Ranking mutations in a minibinder against a DUF2185 protein

The starting design was a 94-residue minibinder with no reliable modelled position on its target, a DUF2185 domain-containing protein from Myxococcota. All structures here, and all verdicts on whether a mutation helped, hurt or left binding alone, came from computation rather than experiment.

Target sequence: METPMSDREFAAYVCDHVFEGSRPVLLVAHEDGAWQFLCGDSHGSDAIPRVVGMNHILDADPSLRDVLNLPNNWEAERSSVGLAWTRTRLDPTAQ

Starting binder: RLSPAEYREALVERFQHESIRDRVGRLVARAEEVGEGLRNSLVDRLGEDVLTFAFPSRDEDGEQVFLTFRIDRNDPRRVIIEVLRFRNAYRPLR

The two are predicted to dock like this:
């Protein structure tokens, strides 16, 4: 890459496990213009989103580049690192 | 991006629950004043210096959402406010 985009202009939301690096990203959501990179499992009801730079997530797991073409209001899920992504359109009404 | 005040007004009109209006109003009113302090308290361990606040709220239908606040890196006097349907606790609607 000749001139990389500034990672300071693009933020992503992550769960605690992805933030701490204790679990891999297995669920990616692009919804309402925001990107979420998640471990794909549930956390307690008090879990909150964390914010990181997109470039740091991609540096930690370059395979995530395969889902950056995910359209708005779509998600992608895989059962483990190295396996294929299953892409699903999200319902905008959230019902 | 809307300014924090404009975004707060739009969110208040959409969310009728009293607690969300109070929380948004307080955070917006302090955002510029505490911008540098906010940066120091939310240091990103992955090498990010994007600062954010997130607190739970509910939308018009009673579903949980998060109101997130972060400092605009291109203009540190501005706060970016988003409503996030965080997909972490429950599997998303399909």
């Amino acid at each position: 890459m000749e001139t990389p985009m500034s990672d300071r202009e693009f933020a992503a939301y992550v769960c605690d496990h992805v933030f701490e690096g204790s679990r891999p990203v297995l669920l990616v959501a692009h919804e309402d213009g925001a990107w979420q990179f998640l471990c794909g499992d549930s956390h307690g009801s008090d879990a909150i989103p964390r914010v990181v730079g997109m470039n740091h997530i991609l540096d930690a797991d370059p395979s995530l580049r395969d889902v950056l073409n995910l359209p708005n209001n779509w998600e992608a899920e895989r059962s483990s690192v190295g396996l294929a992504w299953t892409r699903t359109r999200l319902d905008p009404t959230a019902q | 991006r809307l300014s924090p005040a404009e975004y707060r007004e739009a969110l208040v009109e959409r969310f009728q629950h009293e607690s969300i209006r109070d929380r948004v109003g307080r955070l917006v009113a302090r955002a510029e004043e505490v911008g540098e302090g906010l940066r120091n308290s939310l240091v990103d361990r992955l090498g990010e210096d994007v600062l954010t606040f997130a607190f739970p709220s509910r939308d018009e239908d009673g579903e949980q959402v998060f109101l997130t606040f972060r400092i605009d890196r291109n203009d540190p006097r501005r706060v970016i406010i988003e409503v996030l349907r965080f997909r972490n606790a429950y599997r998303p609607l399909r």

Each variant was made from the current lead, meaning the best design up to that point, and compared with it. Mutations always refer to the binder.

The first variant was N88A, at a loop asparagine with no assignable contacts. Predicted affinity rose, and this became the current lead. The binder now took up a defined position, with Ala88 against the target's Leu38 and His43. A methyl group probably suited that spot better than a larger amide needing hydrogen-bond partners.

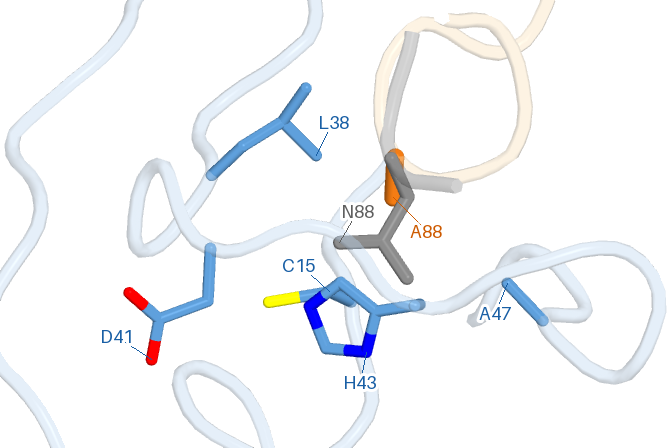
N88A, with the old side chain in gray, the new one in orange and target residues including Leu38 and His43 in blue. Dashes in these pictures mark polar contacts in a single prediction; some don't hold up in repeat predictions, and the text doesn't count them.

Next came E82R+R91F. Binder Glu82, on the fourth strand, lay against target Tyr13 and hydrogen-bonded to it, while Arg91 only grazed target Ser42. The variant scored below the current lead and lacked a dependable placement. Reversing the charge at the better-connected position 82 seemed the likelier cause, though the mutations were not separated.

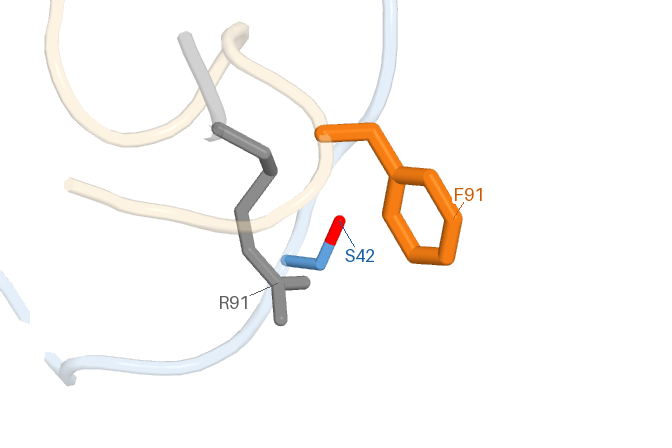
R91F overlaid on the earlier pose, near target Ser42.

R45Y+F86E changed a first-strand residue and a loop residue. Binder Arg45 hydrogen-bonded to the target's Phe19 backbone and His56 and touched its Val52. Binder Phe86 nestled among target Val14, Cys15, Leu38, Ala47, Ile48 and Pro49. Predicted binding was far weaker, with no clear docking arrangement. A carboxylate would be costly to bury in that largely hydrophobic pocket, and losing the arginine may have added to the cost.

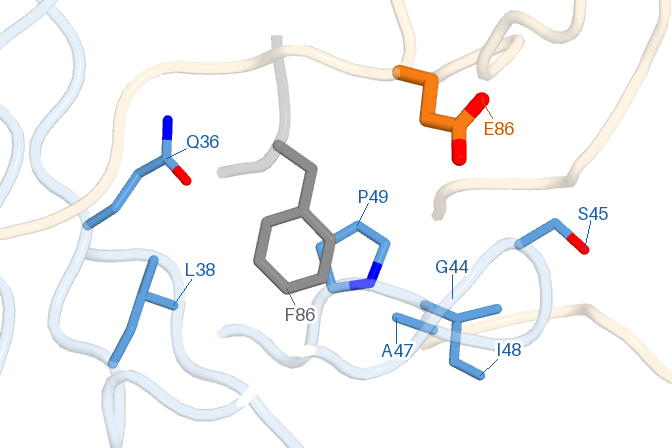
F86E overlaid on the earlier pose, among target Leu38, Ala47, Ile48 and Pro49.

R45Y+F86S altered the same two sets of contacts, this time with serine at 86. Predicted affinity fell steeply, and the binder could not be placed reliably. Negative charge alone therefore could not explain both results. The variants shared the loss of the Phe86 ring, but they also shared Tyr45.

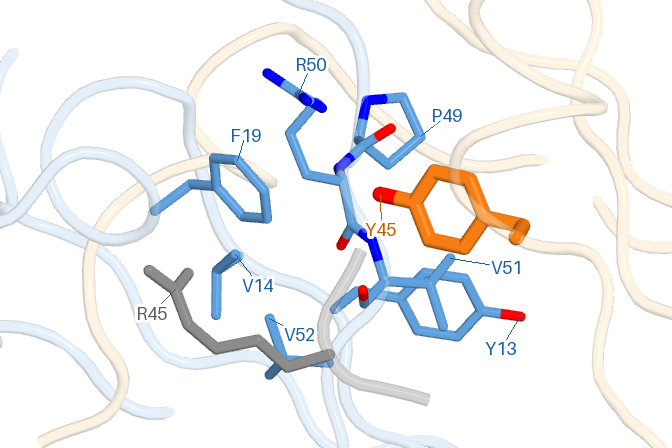
R45Y overlaid on the earlier pose, near target Phe19 and Val52.

R45P+F86R+A89F revisited that pair and added Ala89, which brushed target Gly44 and Ala47. The combination was predicted to be severely damaging, leaving no trustworthy contacts. Proline can disrupt a strand and arginine is a poor match for a nonpolar pocket, so either could have contributed.

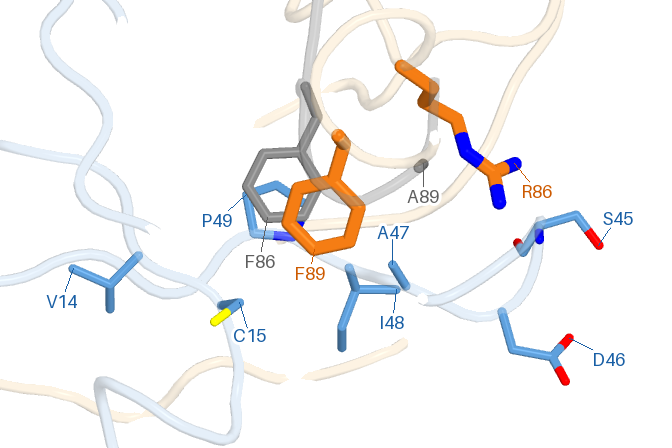
F86R+A89F overlaid on the earlier pose, near target Val14, Ala47 and Pro49.

In R70S+E82R+A88L, binder Arg70 had touched target Ala11 and, like Glu82, hydrogen-bonded to target Tyr13. Ala88 had rested on target Leu38 and His43. This variant scored far below the current lead, and its position was uncertain. Two partners of the tyrosine were replaced at once, and leucine may have crowded the alanine's site.

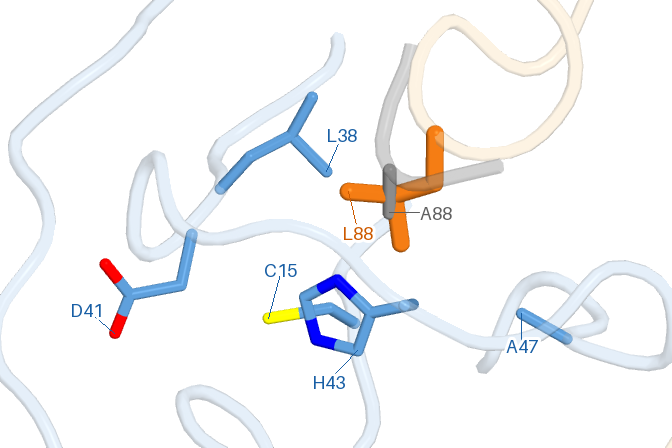
A88L with target Cys15, Leu38 and His43.

E82Y+A88H put rings in place of the glutamate at target Tyr13 and the alanine at target Leu38 and His43. It was predicted to destabilize the complex greatly. No convincing binding mode emerged, but excess bulk at either site was a reasonable guess.

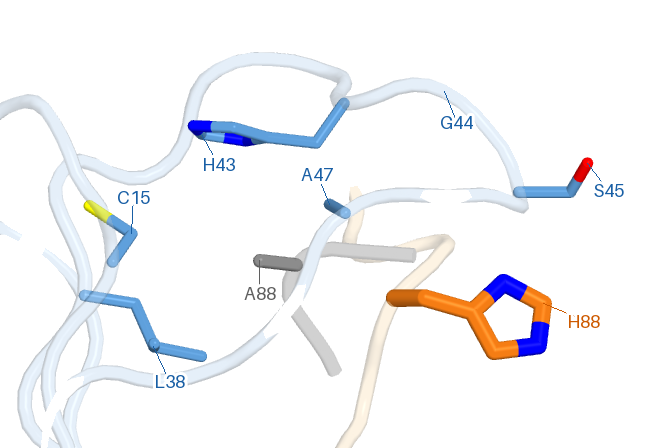
A88H with target Leu38, His43 and Ala47.

E82I changed only the glutamate that bonded to target Tyr13. Predicted affinity fell sharply, and the binder lost its defined position. This isolated the importance of position 82. Isoleucine suits strands and offers packing surface, so the missing ingredient was probably the carboxylate, with its charge and ability to accept hydrogen bonds.

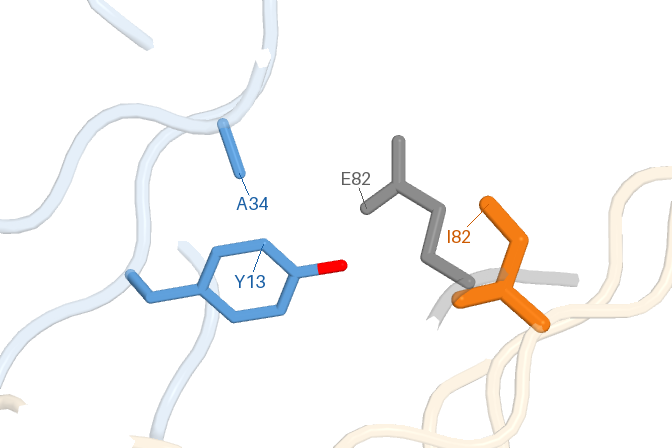
E82I overlaid on the earlier pose, with target Tyr13 and Ala34.

E82K+R87P replaced that glutamate along with Arg87, a loop residue that formed a salt bridge with target Glu31, touched target Gln36 and Leu90, and bonded to the glutamine through its own backbone. Predicted binding was much weaker, with the docking unresolved. Lysine reversed the charge at 82, while proline offered neither a positive charge nor a backbone NH, so both were plausible liabilities.

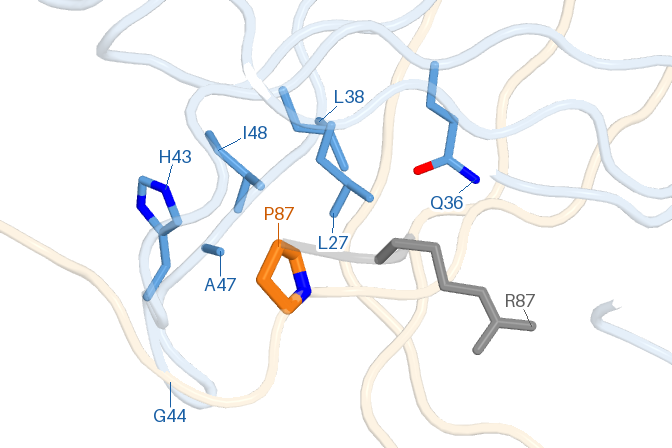
R87P overlaid on the earlier pose, near target Leu27, Gln36 and Leu38.

E82D+F86R shortened the acid facing target Tyr13 and exchanged the pocket-filling phenylalanine for arginine. The pair scored far below the current lead and gave no settled complex. Aspartate may have lacked the reach, but a charge in the hydrophobic pocket could have explained the loss by itself.

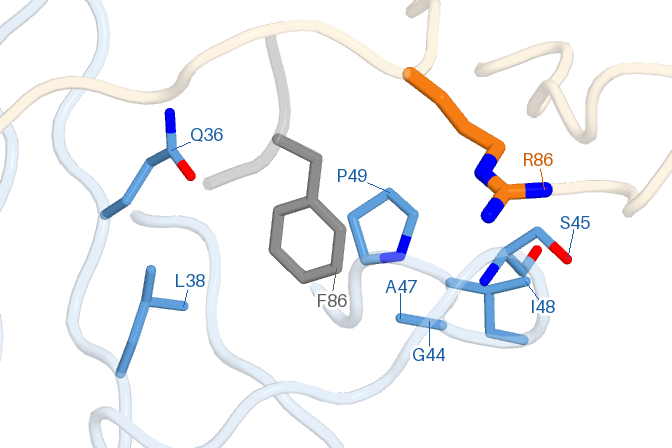
F86R overlaid on the earlier pose, among target Leu38, Ile48 and Pro49.

A54Y+L84K involved two strand residues that touched target Pro49, with Leu84 also meeting target Tyr13 and Gln36. It was predicted to be highly damaging, and new contacts could not be read reliably. Lysine would bring charge between the tyrosine and proline rings, and Tyr54 may have been too large.

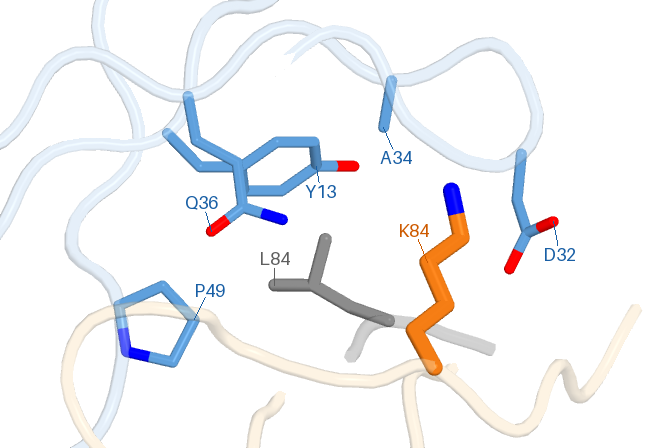
L84K with target Tyr13, Gln36 and Pro49.

D44E+R45W+R87N lengthened Asp44, which lay against target Val51, and replaced the arginines that reached target His56 and Glu31, respectively. Predicted affinity fell a long way, with no clear placement. Losing both arginines' polar contacts was one possible reason, although no mutation could be singled out.

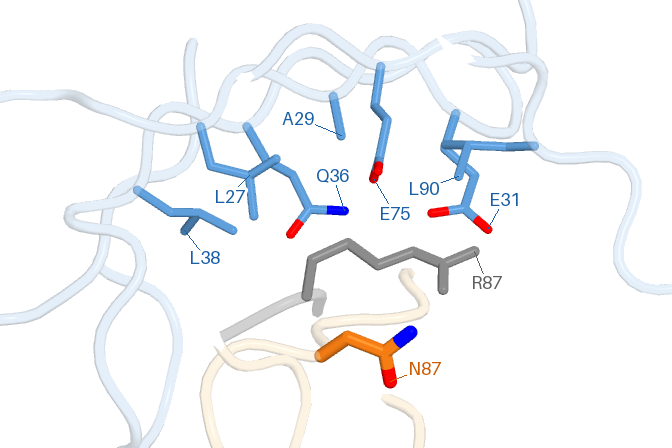
R87N with target Glu31, Gln36 and Leu90.

A54I+E82Y+A88S changed the residues touching target Pro49, Tyr13 and the Leu38/His43 pair, in that order. Predicted binding was weaker, and the binder's position was again uncertain. Loss of Glu82 was the natural suspect. The drop was milder than with E82Y+A88H, perhaps because serine fitted better than histidine or Ile54 offered some compensation.

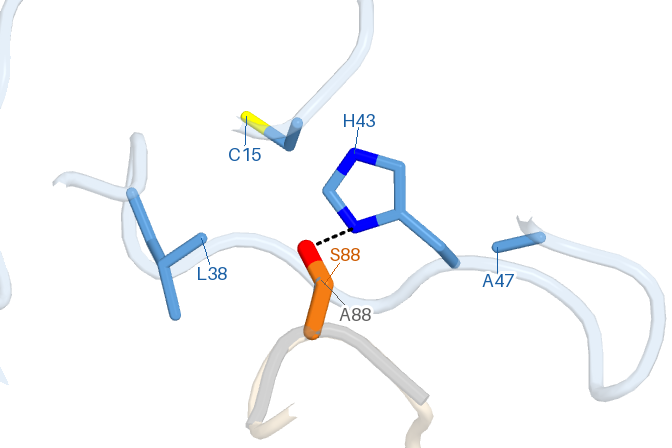
A88S with target Cys15, Leu38, His43 and Ala47.

R45P+R70F+F86Q replaced the arginine at target Phe19 and His56, the arginine at target Ala11 and Tyr13, and the phenylalanine in the pocket. It was predicted to destabilize the complex severely, and no reliable arrangement was found. As before, a strand proline and a polar residue at 86 were plausible causes, obscuring any effect of Phe70.

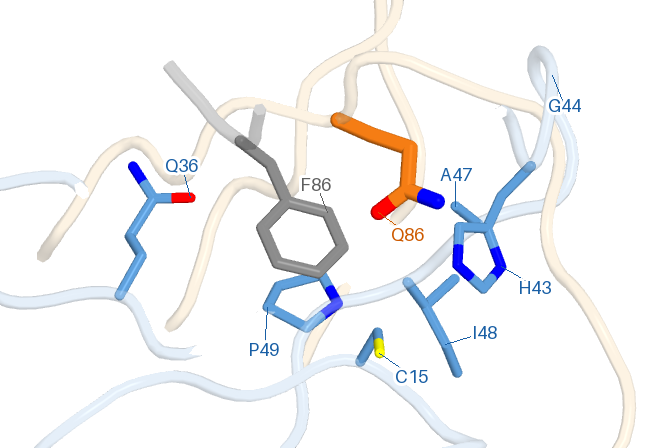
F86Q overlaid on the earlier pose, near target Cys15, Ile48 and Pro49.

A54K+R70F paired the same replacement of Arg70, beside target Tyr13, with a change to the alanine on target Pro49. It scored above the current lead and took its place. Binder Phe70 lay against Arg8 on a target helix, possibly gaining a cation-pi interaction. Lys54 ran along target Ile48 and Pro49 and bonded to the latter's backbone, although its charge came close to target Arg50.

Elsewhere, binder Asn40 and Asp44 gained contacts with target Arg50, and binder Gln64 bonded to the target's Ser45 backbone. Binder Arg45 and Leu46 lost touch with target His56 and Val51, respectively. Either mutation, or this wider adjustment, could have supplied the gain.

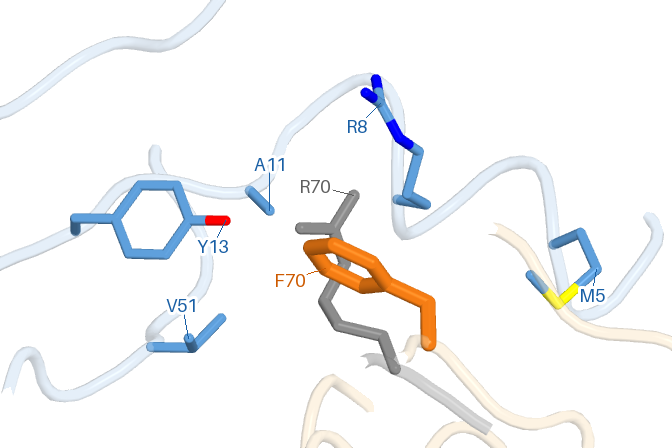
R70F with target Arg8, Ala11 and Tyr13.

On that background came A88F+Y90H. Ala88 still sat against target Leu38 and His43, now with a backbone-to-backbone hydrogen bond to the histidine, while Tyr90 scarcely reached target Gln95. Predicted affinity fell heavily, and the docking became indeterminate. Crowding at 88 would agree with the leucine and histidine variants, though each of these also carried other mutations.

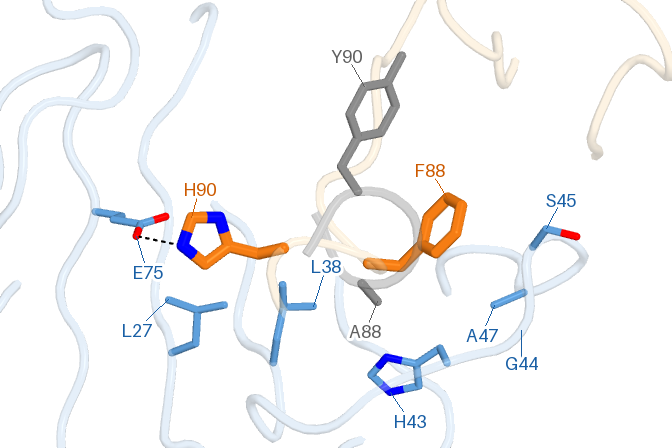
A88F+Y90H with target Leu27, Leu38 and His43.

In L42R+D44Q+E48D, Leu42 had only skimmed target Ile48, and Glu48 had no consistent partner. Asp44 had touched target Arg50 and Val51, forming a salt bridge with the first and a hydrogen bond to the second's backbone. The variant was predicted to be damaging. Binder Arg42 reached target Phe19, but neither Gln44 nor Asp48 held a lasting contact, and binder Asn40 and Thr52 let go of target Arg50 and Val51. Losing the Asp44 interactions probably outweighed the new packing.

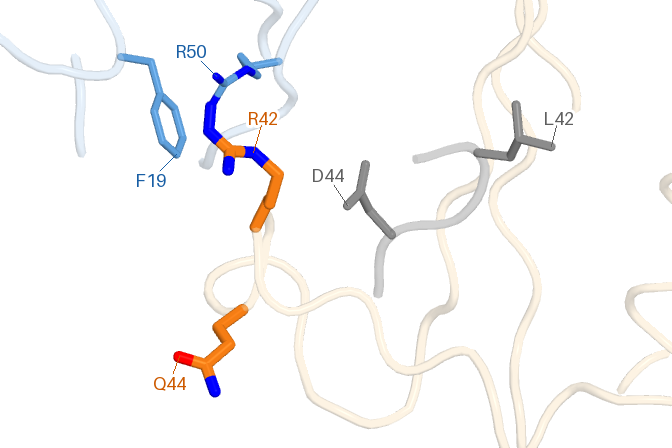
L42R+D44Q with target Phe19 and Arg50, the old binder overlaid on the new pose.

V24R+V50W+K54T followed. Val24 had no regular contact, Val50 touched target Met5, and Lys54 lay on target Ile48 and Pro49, near the positive Arg50. Predicted binding was far stronger, making this the current lead. Trp50 rested against target Arg8, Thr54 kept the packing on target Ile48 and Pro49 without the charge, and Arg24 just grazed target Pro92.

Binder Leu42 also settled against target Ile48 and Arg50, and Leu46 regained target Val51, while hydrogen bonds from binder positions 40, 54, 64 and 68 disappeared. A second aromatic ring at target Arg8, better packing and less repulsion may all have helped, but their shares could not be separated.

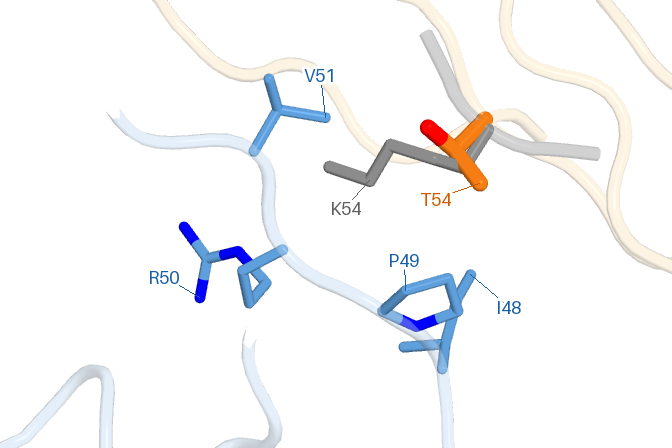
K54T with target Ile48, Pro49, Arg50 and Val51.

E48K+F66L+R87V changed Glu48, whose backbone bonded to target Asp7, Phe66, which covered target Ile48 and Pro49, and Arg87, still paired with target Glu31. It scored below the current lead. Lys48 preserved the backbone bond and Leu66 met target Tyr13 and Pro49, but Val87 made only glancing contact with target Gln36 and Pro49. The binder shifted, gaining contacts through its Pro56, Thr68 and Ala88, while Leu46 left target Val51 and both Thr54 and Leu84 left target Pro49. The missing salt bridge and loosened packing were the likely costs.

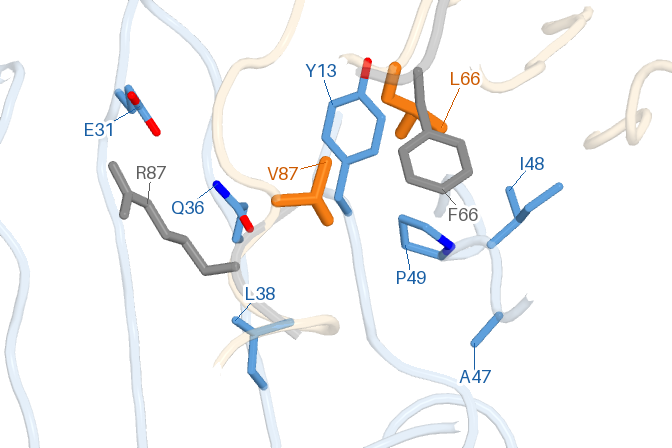
F66L+R87V with target Tyr13, Glu31, Gln36 and Pro49.

The best design overall was therefore the start plus V24R+V50W+A54T+R70F+N88A. It scored far above the starting design and had a confidently predicted interface.

Final binder: RLSPAEYREALVERFQHESIRDRRGRLVARAEEVGEGLRNSLVDRLGEDWLTFTFPSRDEDGEQVFLTFFIDRNDPRRVIIEVLRFRAAYRPLR

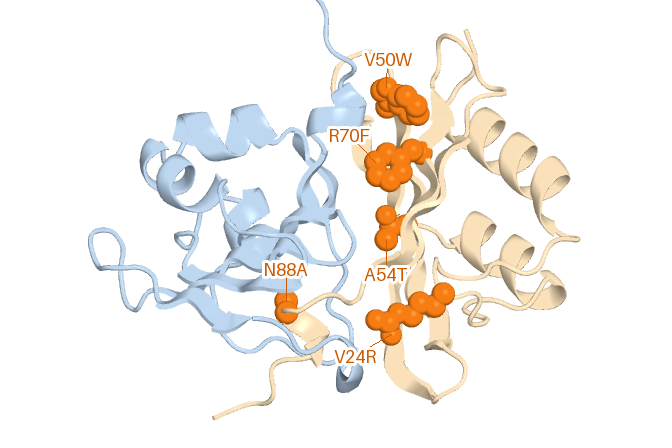
The final complex, with the target in pale blue, the binder in pale orange and side chains that differ from the start as orange spheres.

Taken together, the predictions favored a binder loop with phenylalanine at 86 in the target's hydrophobic pocket, arginine at 87 opposite target Glu31, and a small alanine at 88 against target Leu38 and His43. On the strands, they favored glutamate at 82, which in the final model both bonded to target Tyr13 and formed a salt bridge with target Arg8. Aromatic residues at 50 and 70 accompanied it around that arginine, and aspartate at 44 paired with target Arg50. Uncharged binder side chains, namely Leu42, Leu46, Thr52, Thr54, Phe66 and Leu84, covered the target stretch from Ile48 to Val52.

The predictions disfavored variants that replaced Glu82, put polar or charged residues at 86 or lysine at 84, enlarged position 88, or gave up the salt bridges at 44 and 87. Variants replacing Arg45 also fared poorly, but always carried other suspect mutations, and that residue was absent from the final interface. Only N88A and E82I were tested alone, so the remaining preferences rested on combinations and modelled contacts.